# Tuning a nanobody against a Bacteroidota toxin

The target is a toxin from Bacteroidota: MPKYDFLISIKAKEDLQRIWEYTFENWSENQADDYYLSIVNKIEQICDHPFSGIDCDFIRAGYRKAWIKSHVIFYRLASNHTIEIIRILHQKQDVNPDLFL

The starting nanobody, numbered sequentially along its chain: QVQLQESGGGLVQAGGSLRLSCAASGRTVDDYTVGWFRQAPGKEREFVAAVPMFITTTYNADSVKGRFTISRDNAKNTVSLQMNSLKPEDTAVYYCAASRGVSTDPEEYDYWGQGTQVTVSS

The predicted pose of the binder on its target:
Amino acid sequence: MPKYDFLISIKAKEDLQRIWEYTFENWSENQADDYYLSIVNKIEQICDHPFSGIDCDFIRAGYRKAWIKSHVIFYRLASNHTIEIIRILHQKQDVNPDLFL
Amino acid sequence: QVQLQESGGGLVQAGGSLRLSCAASGRTVDDYTVGWFRQAPGKEREFVAAVPMFITTTYNADSVKGRFTISRDNAKNTVSLQMNSLKPEDTAVYYCAASRGVSTDPEEYDYWGQGTQVTVSS
Repeated sequence: MPKYDFLISIKAKEDLQRIWEYTFENWSENQADDYYLSIVNKIEQICDHPFSGIDCDFIRAGYRKAWIKSHVIFYRLASNHTIEIIRILHQKQDVNPDLFL
Repeated sequence: QVQLQESGGGLVQAGGSLRLSCAASGRTVDDYTVGWFRQAPGKEREFVAAVPMFITTTYNADSVKGRFTISRDNAKNTVSLQMNSLKPEDTAVYYCAASRGVSTDPEEYDYWGQGTQVTVSS
């Protein structure tokens, strides 16, 4: 199968930056780097298998989610073999549609 | 699909400073890991510094830590390398490169500029 490309929303970039900073402040720079890399690697895995995530129909049609460590990557399939990373939220965070605007 | 063009190279005395700029077109630099590499005559291309995609953290090779600072300016769609306390061993062609991964290995970078010469005299 052709590999999908990905786009990342402004909010998801901010999410990733906050995850790095939180991990750095509470653990170490090495652990922050490792966590960042694990999320990037998971995005690459989603690009290889774009339908592997779980449907999130109660949030919005077409949205899917996938887990990495303590976070959930929310994404959708866009046109032309592209996925869009919408948010990267902590697994214990309450999820409502306004988080995806 | 991103196109890169370096500028700012030149001749400088040891102890001096230069600022290299990498202008990007086609795509935003924020969507790529952007790295600076250098190649001296007779040597392999070596990693200098990088700013990973999506986050503001930066990484420098040990040989340039404390002297070189990489920064990304999304408004200008550029990545800059501020080079301070230059030494003759910093003499090289400097390349800007971009990747959709995170690496210090030049073979992992898909997009390259043409290079800009930096010469540091004693």

All structures and effects here come from computational prediction, and none has been confirmed by experiment.

## The nanobody's CDR loops

P52->R + I55->F + T57->K scores below the baseline, meaning the best design so far, which for now is the starting nanobody. Binder P52 rests on target Y36, T57 on target W20, and I55 among target L16, Q17, W20 and Y36. The mutant cannot be placed reliably. Two long cations and a bulky ring may fit this largely nonpolar surface poorly.

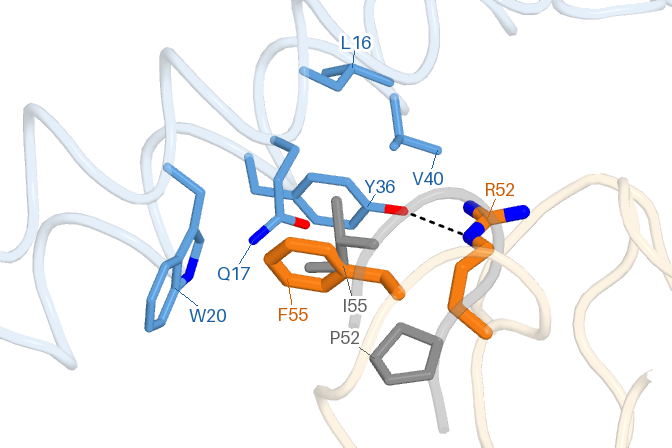
I55->F and P52->R near target L16, Q17, W20 and Y36, with old side chains gray, new ones orange and target residues blue. Here and below, any dashes link polar atoms that lie close in one sampled model; the text counts only contacts that most of the models share.

T104->R is predicted to bind more tightly and becomes the baseline. Neither side chain at this CDR3 position touches the target consistently, and binder M53 loses its contact with target F6, so the contacts do not explain the gain.

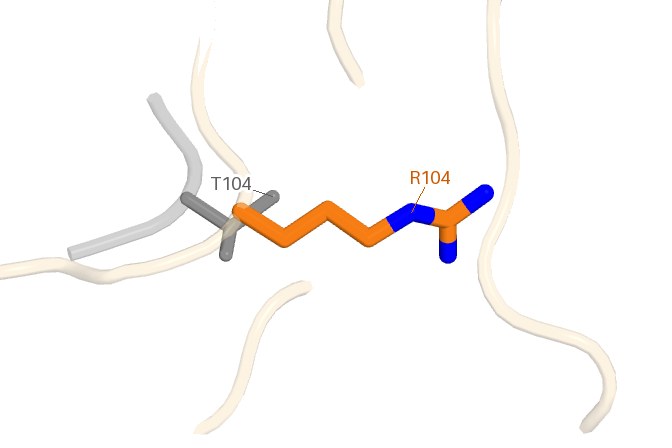
T104->R, with no target residue near enough to draw.

D30->G is expected to reduce affinity. In CDR1, D30 forms a salt bridge with target K13, whereas the mutant has no dependable pose. Glycine removes the charge and can loosen a loop, and either effect could matter.

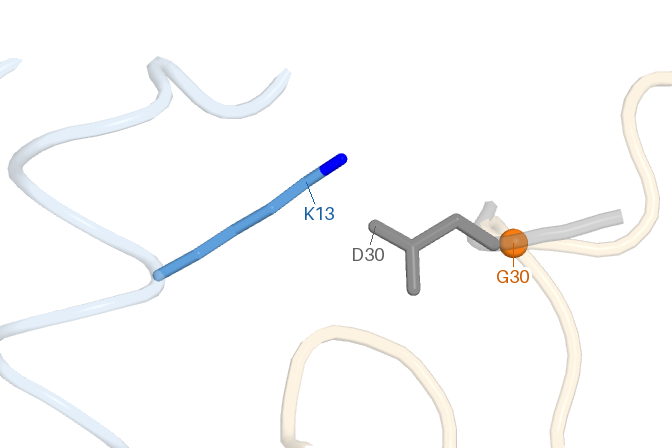
D30->G beside target K13.

With P52->W + F54->L + T57->V, predicted affinity is much lower. These CDR2 mutations alter the residues touching target Y36 and W20, and shrink F54, which lies against target F6, I8, K13 and L16. No trustworthy pose emerges, leaving the cause unresolved.

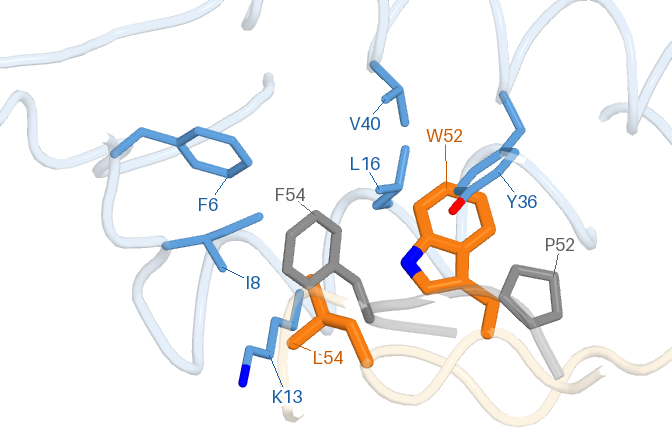
P52->W and F54->L, laid onto the baseline pose, near target F6, I8, L16 and Y36.

## The helix bearing target D33 and L37

V102->R leaves predicted affinity about the same and is not kept. In CDR3, valine touches target Y36, while arginine leans on target L37. Its long carbon stem seems to trade one nonpolar contact for another, and its charge finds no partner.

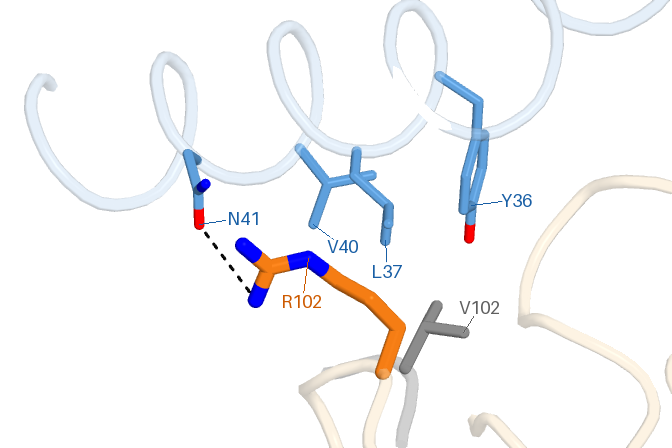
V102->R near target Y36, L37, V40 and N41.

Y59->D also scores level with the baseline, which stands. The CDR2 tyrosine lies against target D33 and hydrogen-bonds to it, but the shorter aspartate makes no lasting contact. Evidently a hydrogen bond can appear in a model while contributing little.

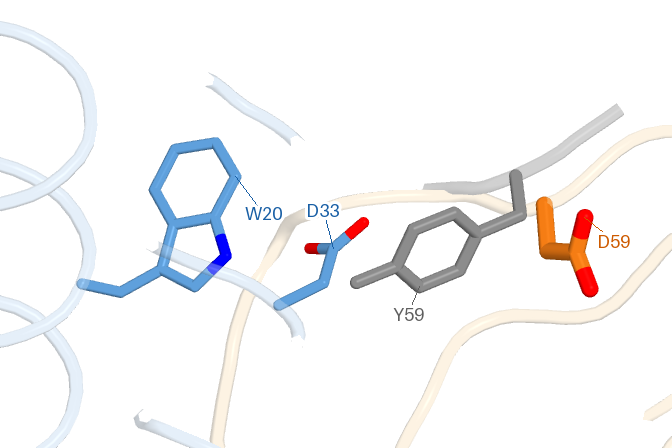
Y59->D near target W20 and D33.

## Around the target's strand

F54->V + T57->F + R100->V is disfavored by the calculation, and its pose is uncertain. In the baseline, R100 of CDR3 forms a salt bridge with target D5, lies against target F6 and hydrogen-bonds to its backbone. Valine cannot supply those polar bonds. The mutant also shrinks binder residue 54 and adds a ring beside target W20, so the loss has several possible sources.

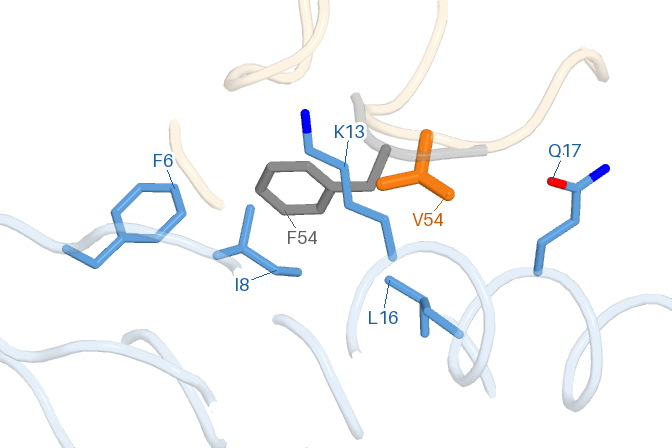
F54->V among target F6, I8, K13, L16 and Q17.

P52->S + T56->K + R100->K is predicted to bind more weakly, again without a reliable pose. Lysine preserves the charge at binder position 100, but serine offers target Y36 less nonpolar surface, and K56 replaces a threonine that hydrogen-bonds to target Q17. Any of these could contribute.

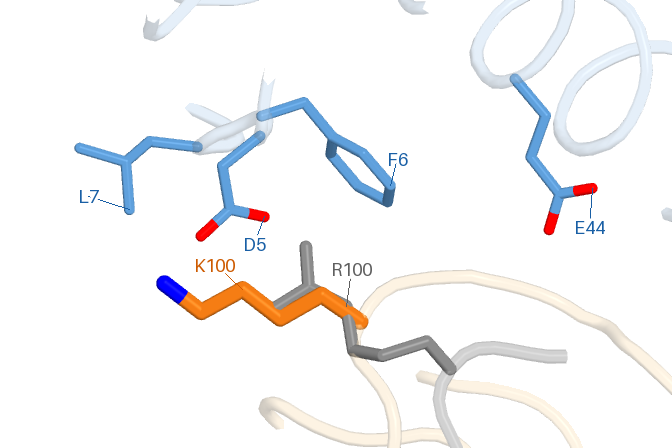
R100->K near target D5, F6 and E44.

For F54->I + T56->V + R100->K, predicted affinity is essentially unchanged, and the baseline stays. Binder K100 reproduces arginine's contacts with target D5 and F6, so lysine can serve here. The pose shifts: binder I54 sits against target K13, L16 and Q17, while binder M53 covers the vacated F6 and I8. Binder V56 exchanges hydrogen bonds to target Q17 for contact with target W20, and binder D30 loses its salt bridge. Gains and losses appear to cancel.

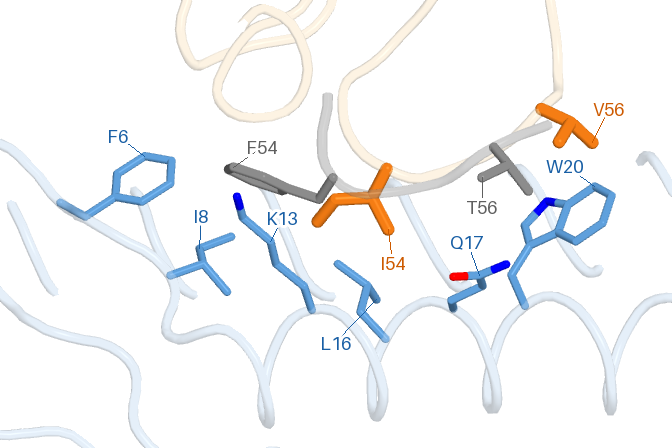
F54->I and T56->V near target F6, K13, L16, Q17 and W20.

D31->F + M53->L + R100->M scores far below the baseline and has no credible pose. It removes the salt bridges from binder D31 to target K13 and from binder R100 to target D5, and puts a branched side chain where binder M53 meets target V40. Losing both charge pairs together is a plausible cause.

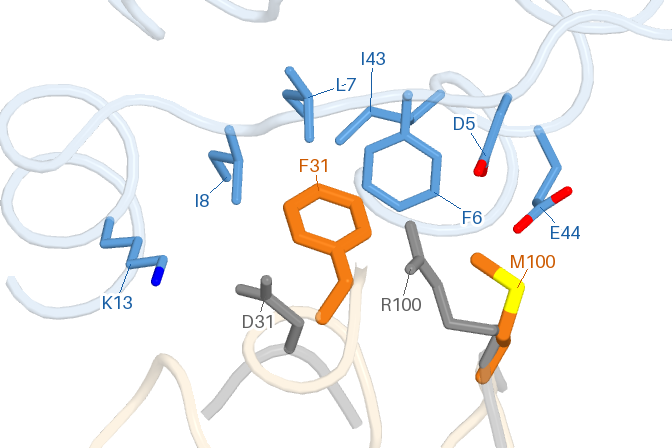
R100->M and D31->F, laid onto the baseline pose, near target D5, F6, K13 and E44.

## CDR2 and CDR3 along the target's helices

P52->W + F54->L + S103->P is strongly favored by the calculation and becomes the baseline. Where proline touched only target Y36, the broad ring of binder W52 spans target D33, Y36 and L37. Binder L54 stays on target F6 and L16, and P103 in CDR3 reaches target D33, where serine had no steady contact. The pose shifts, breaking the binder's D30 salt bridge and M53 contacts, and bringing binder D31 near the like-charged target E44.

The same two CDR2 mutations scored far below the same baseline when paired with T57->V. Their value evidently depends on their company, perhaps because proline shapes CDR3 to suit the new pose.

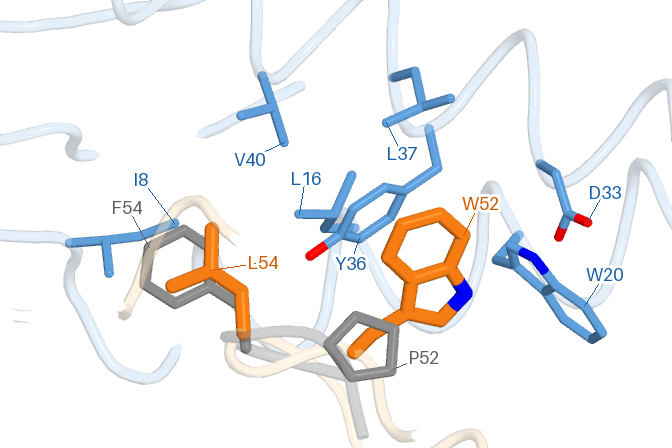
F54->L and P52->W near target I8, L16, D33, Y36 and L37.

D31->I + V34->M + V102->R is expected to enhance affinity and is carried forward as the baseline. Binder I31 gives up contact with target F6 but removes the negative charge near target E44, while binder M34, like the valine before it, makes no steady contact. At binder position 102, valine only grazed the target, whereas arginine now forms a salt bridge with target D34, a partner it lacked in the earlier pose. Binder Y32 also settles on target L37 and V40 and hydrogen-bonds to target N41. Better charge matching may help, though no single mutation can be credited.

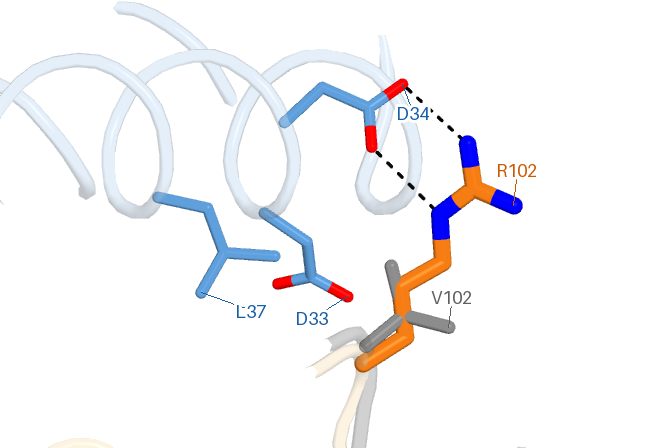
V102->R near target D33, D34 and L37.

P103->E is predicted to bind much more weakly. Proline just brushes target D33, and glutamate brings a negative charge close to that same acid. Binder Y32 also loses its contacts with target L37 and N41. Repulsion is a likely reason, possibly compounded by losing proline's rigidity.

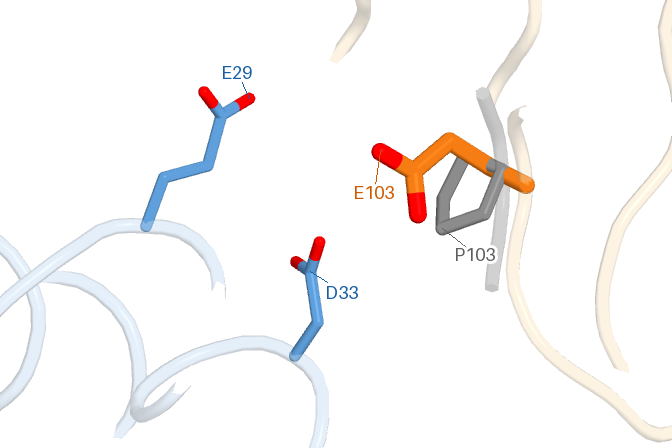
P103->E near target E29 and D33.

## CDR2 beside target Q17 and W20

T56->P + T57->V + P106->E makes little difference to predicted affinity and is not adopted. Both binder threonines lose their hydrogen bonds to target Q17, but P56 still rests against that glutamine and V57 retains contact with target W20. Binder position 106 has no steady contact either way. Close nonpolar contact seems able to stand in for these bonds.

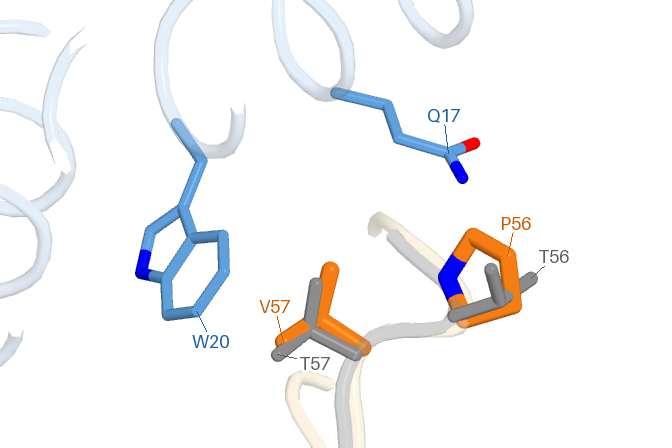
T57->V and T56->P beside target Q17 and W20.

With T57->D, predicted affinity is far lower and the pose becomes unreliable. Threonine hydrogen-bonds to target Q17 and lies against target W20. Since valine was tolerated in the previous mutant, the missing hydroxyl is an unlikely explanation. More probably, a carboxylate is costly to bury against the tryptophan.

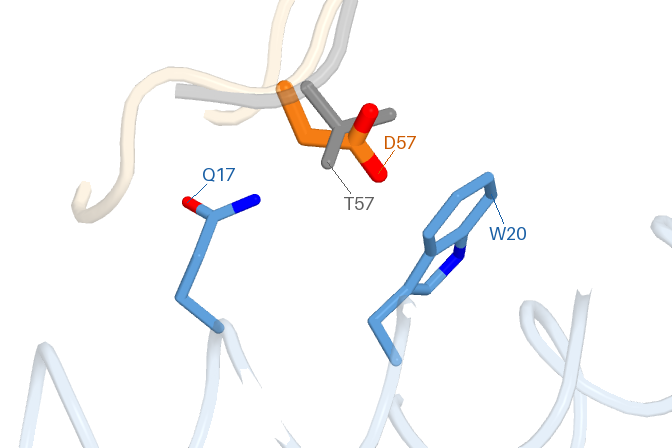
T57->D, laid onto the baseline pose, beside target Q17 and W20.

T56->P + D105->E + E108->S is strongly disfavored by the calculation. This time binder P56 loses touch with target Q17, and the two CDR3 positions make no steady contact before or after. In the shifted pose, binder D30 regains target K13 and binder I31 reaches target F6 and I8, but binder Y32 leaves target L37, V40 and N41. Because P56 was tolerated earlier, the CDR3 mutations may act indirectly through loop shape, or proline may need its earlier partners.

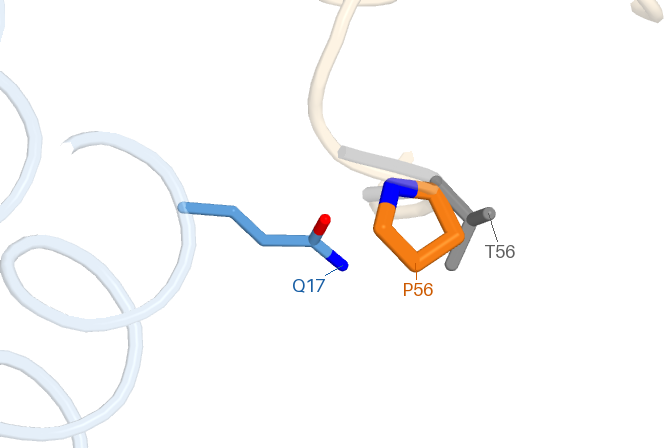
T56->P beside target Q17, with the baseline binder laid onto the new pose.

## The binder's aromatic and aliphatic contacts

Y32->H + W52->H + I55->Y is expected to reduce affinity sharply, and no convincing pose is found. Binder Y32 covers target L37, V40 and E44, hydrogen-bonding to N41 and E44, while binder W52 covers target D33, Y36 and L37. Smaller, more polar histidines probably fill these sites poorly, and tyrosine may crowd the space binder I55 occupies.

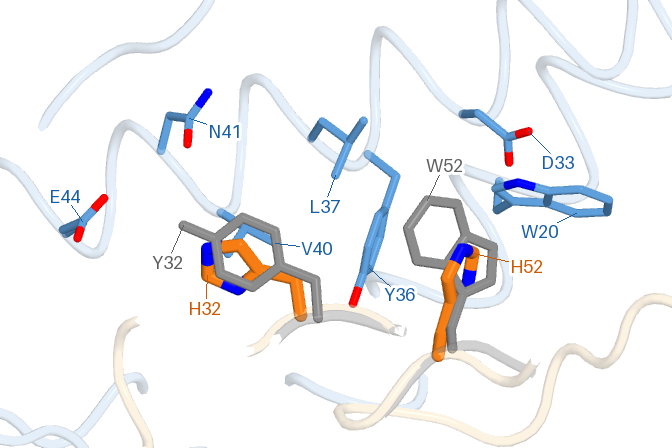
Y32->H and W52->H near target D33, Y36, L37, V40, N41 and E44.

I55->S + Y59->F + R104->D scores far below the baseline and also lacks a dependable pose. Serine removes most of the nonpolar bulk between target L16 and W20. Phenylalanine lacks the hydroxyl of binder Y59, which in this baseline hydrogen-bonds to target W20 and D33. Binder R104 by now forms a salt bridge with target E29, which aspartate would be expected to repel. Their separate costs are unknown.

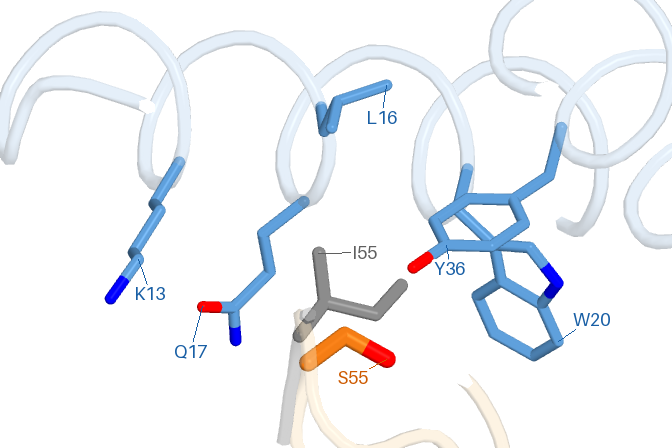
I55->S among target K13, L16, Q17, W20 and Y36.

## What this target wants

The best design carries D31->I + V34->M + P52->W + F54->L + V102->R + S103->P + T104->R. It has a confidently modelled interface and is predicted to bind much more tightly than the starting nanobody.

Its sequence is: QVQLQESGGGLVQAGGSLRLSCAASGRTVDIYTMGWFRQAPGKEREFVAAVWMLITTTYNADSVKGRFTISRDNAKNTVSLQMNSLKPEDTAVYYCAASRGRPRDPEEYDYWGQGTQVTVSS

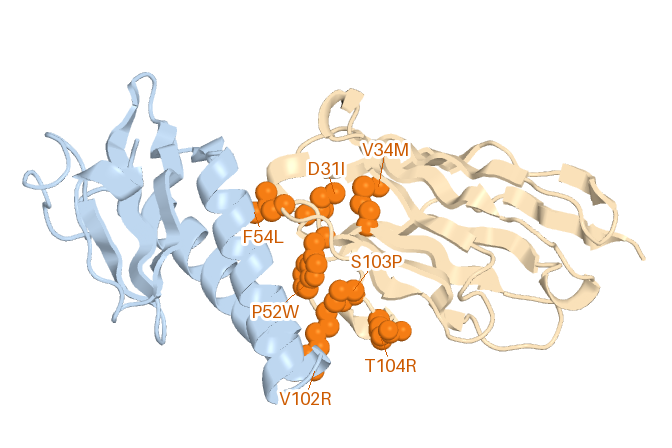
The final complex, with the target pale blue, the binder pale orange and side chains that differ from the start as orange spheres.

The predictions favor a nonpolar center supplied by CDR2. Binder W52 lays a large ring over target Y36 and L37, L54 meets target F6, I8 and L16, and I55 fits among target L16, W20 and Y36. Every mutant that replaces I55 scores lower, although it is never changed alone. Binder position 57 suits a small, uncharged side chain against target W20. On the flanks, binder Y32 lies across target L37 and V40 and hydrogen-bonds to N41 and E44, while binder Y59 covers target W20 and D33.

Around this center, the favored design meets acids with arginines: binder R27 pairs with target D5, R100 with target E44, R102 with target D34, and R104 with target E29. Such pairs depend on the pose, so a charge appears most useful when a partner is within reach.

The clearest things to avoid are acids at binder position 57, beside target W20, and at position 103, beside target D33, since each alone sharply lowers predicted affinity. The calculations also disfavor combinations that shrink Y32 and W52 or strip the positive charge from binder position 100.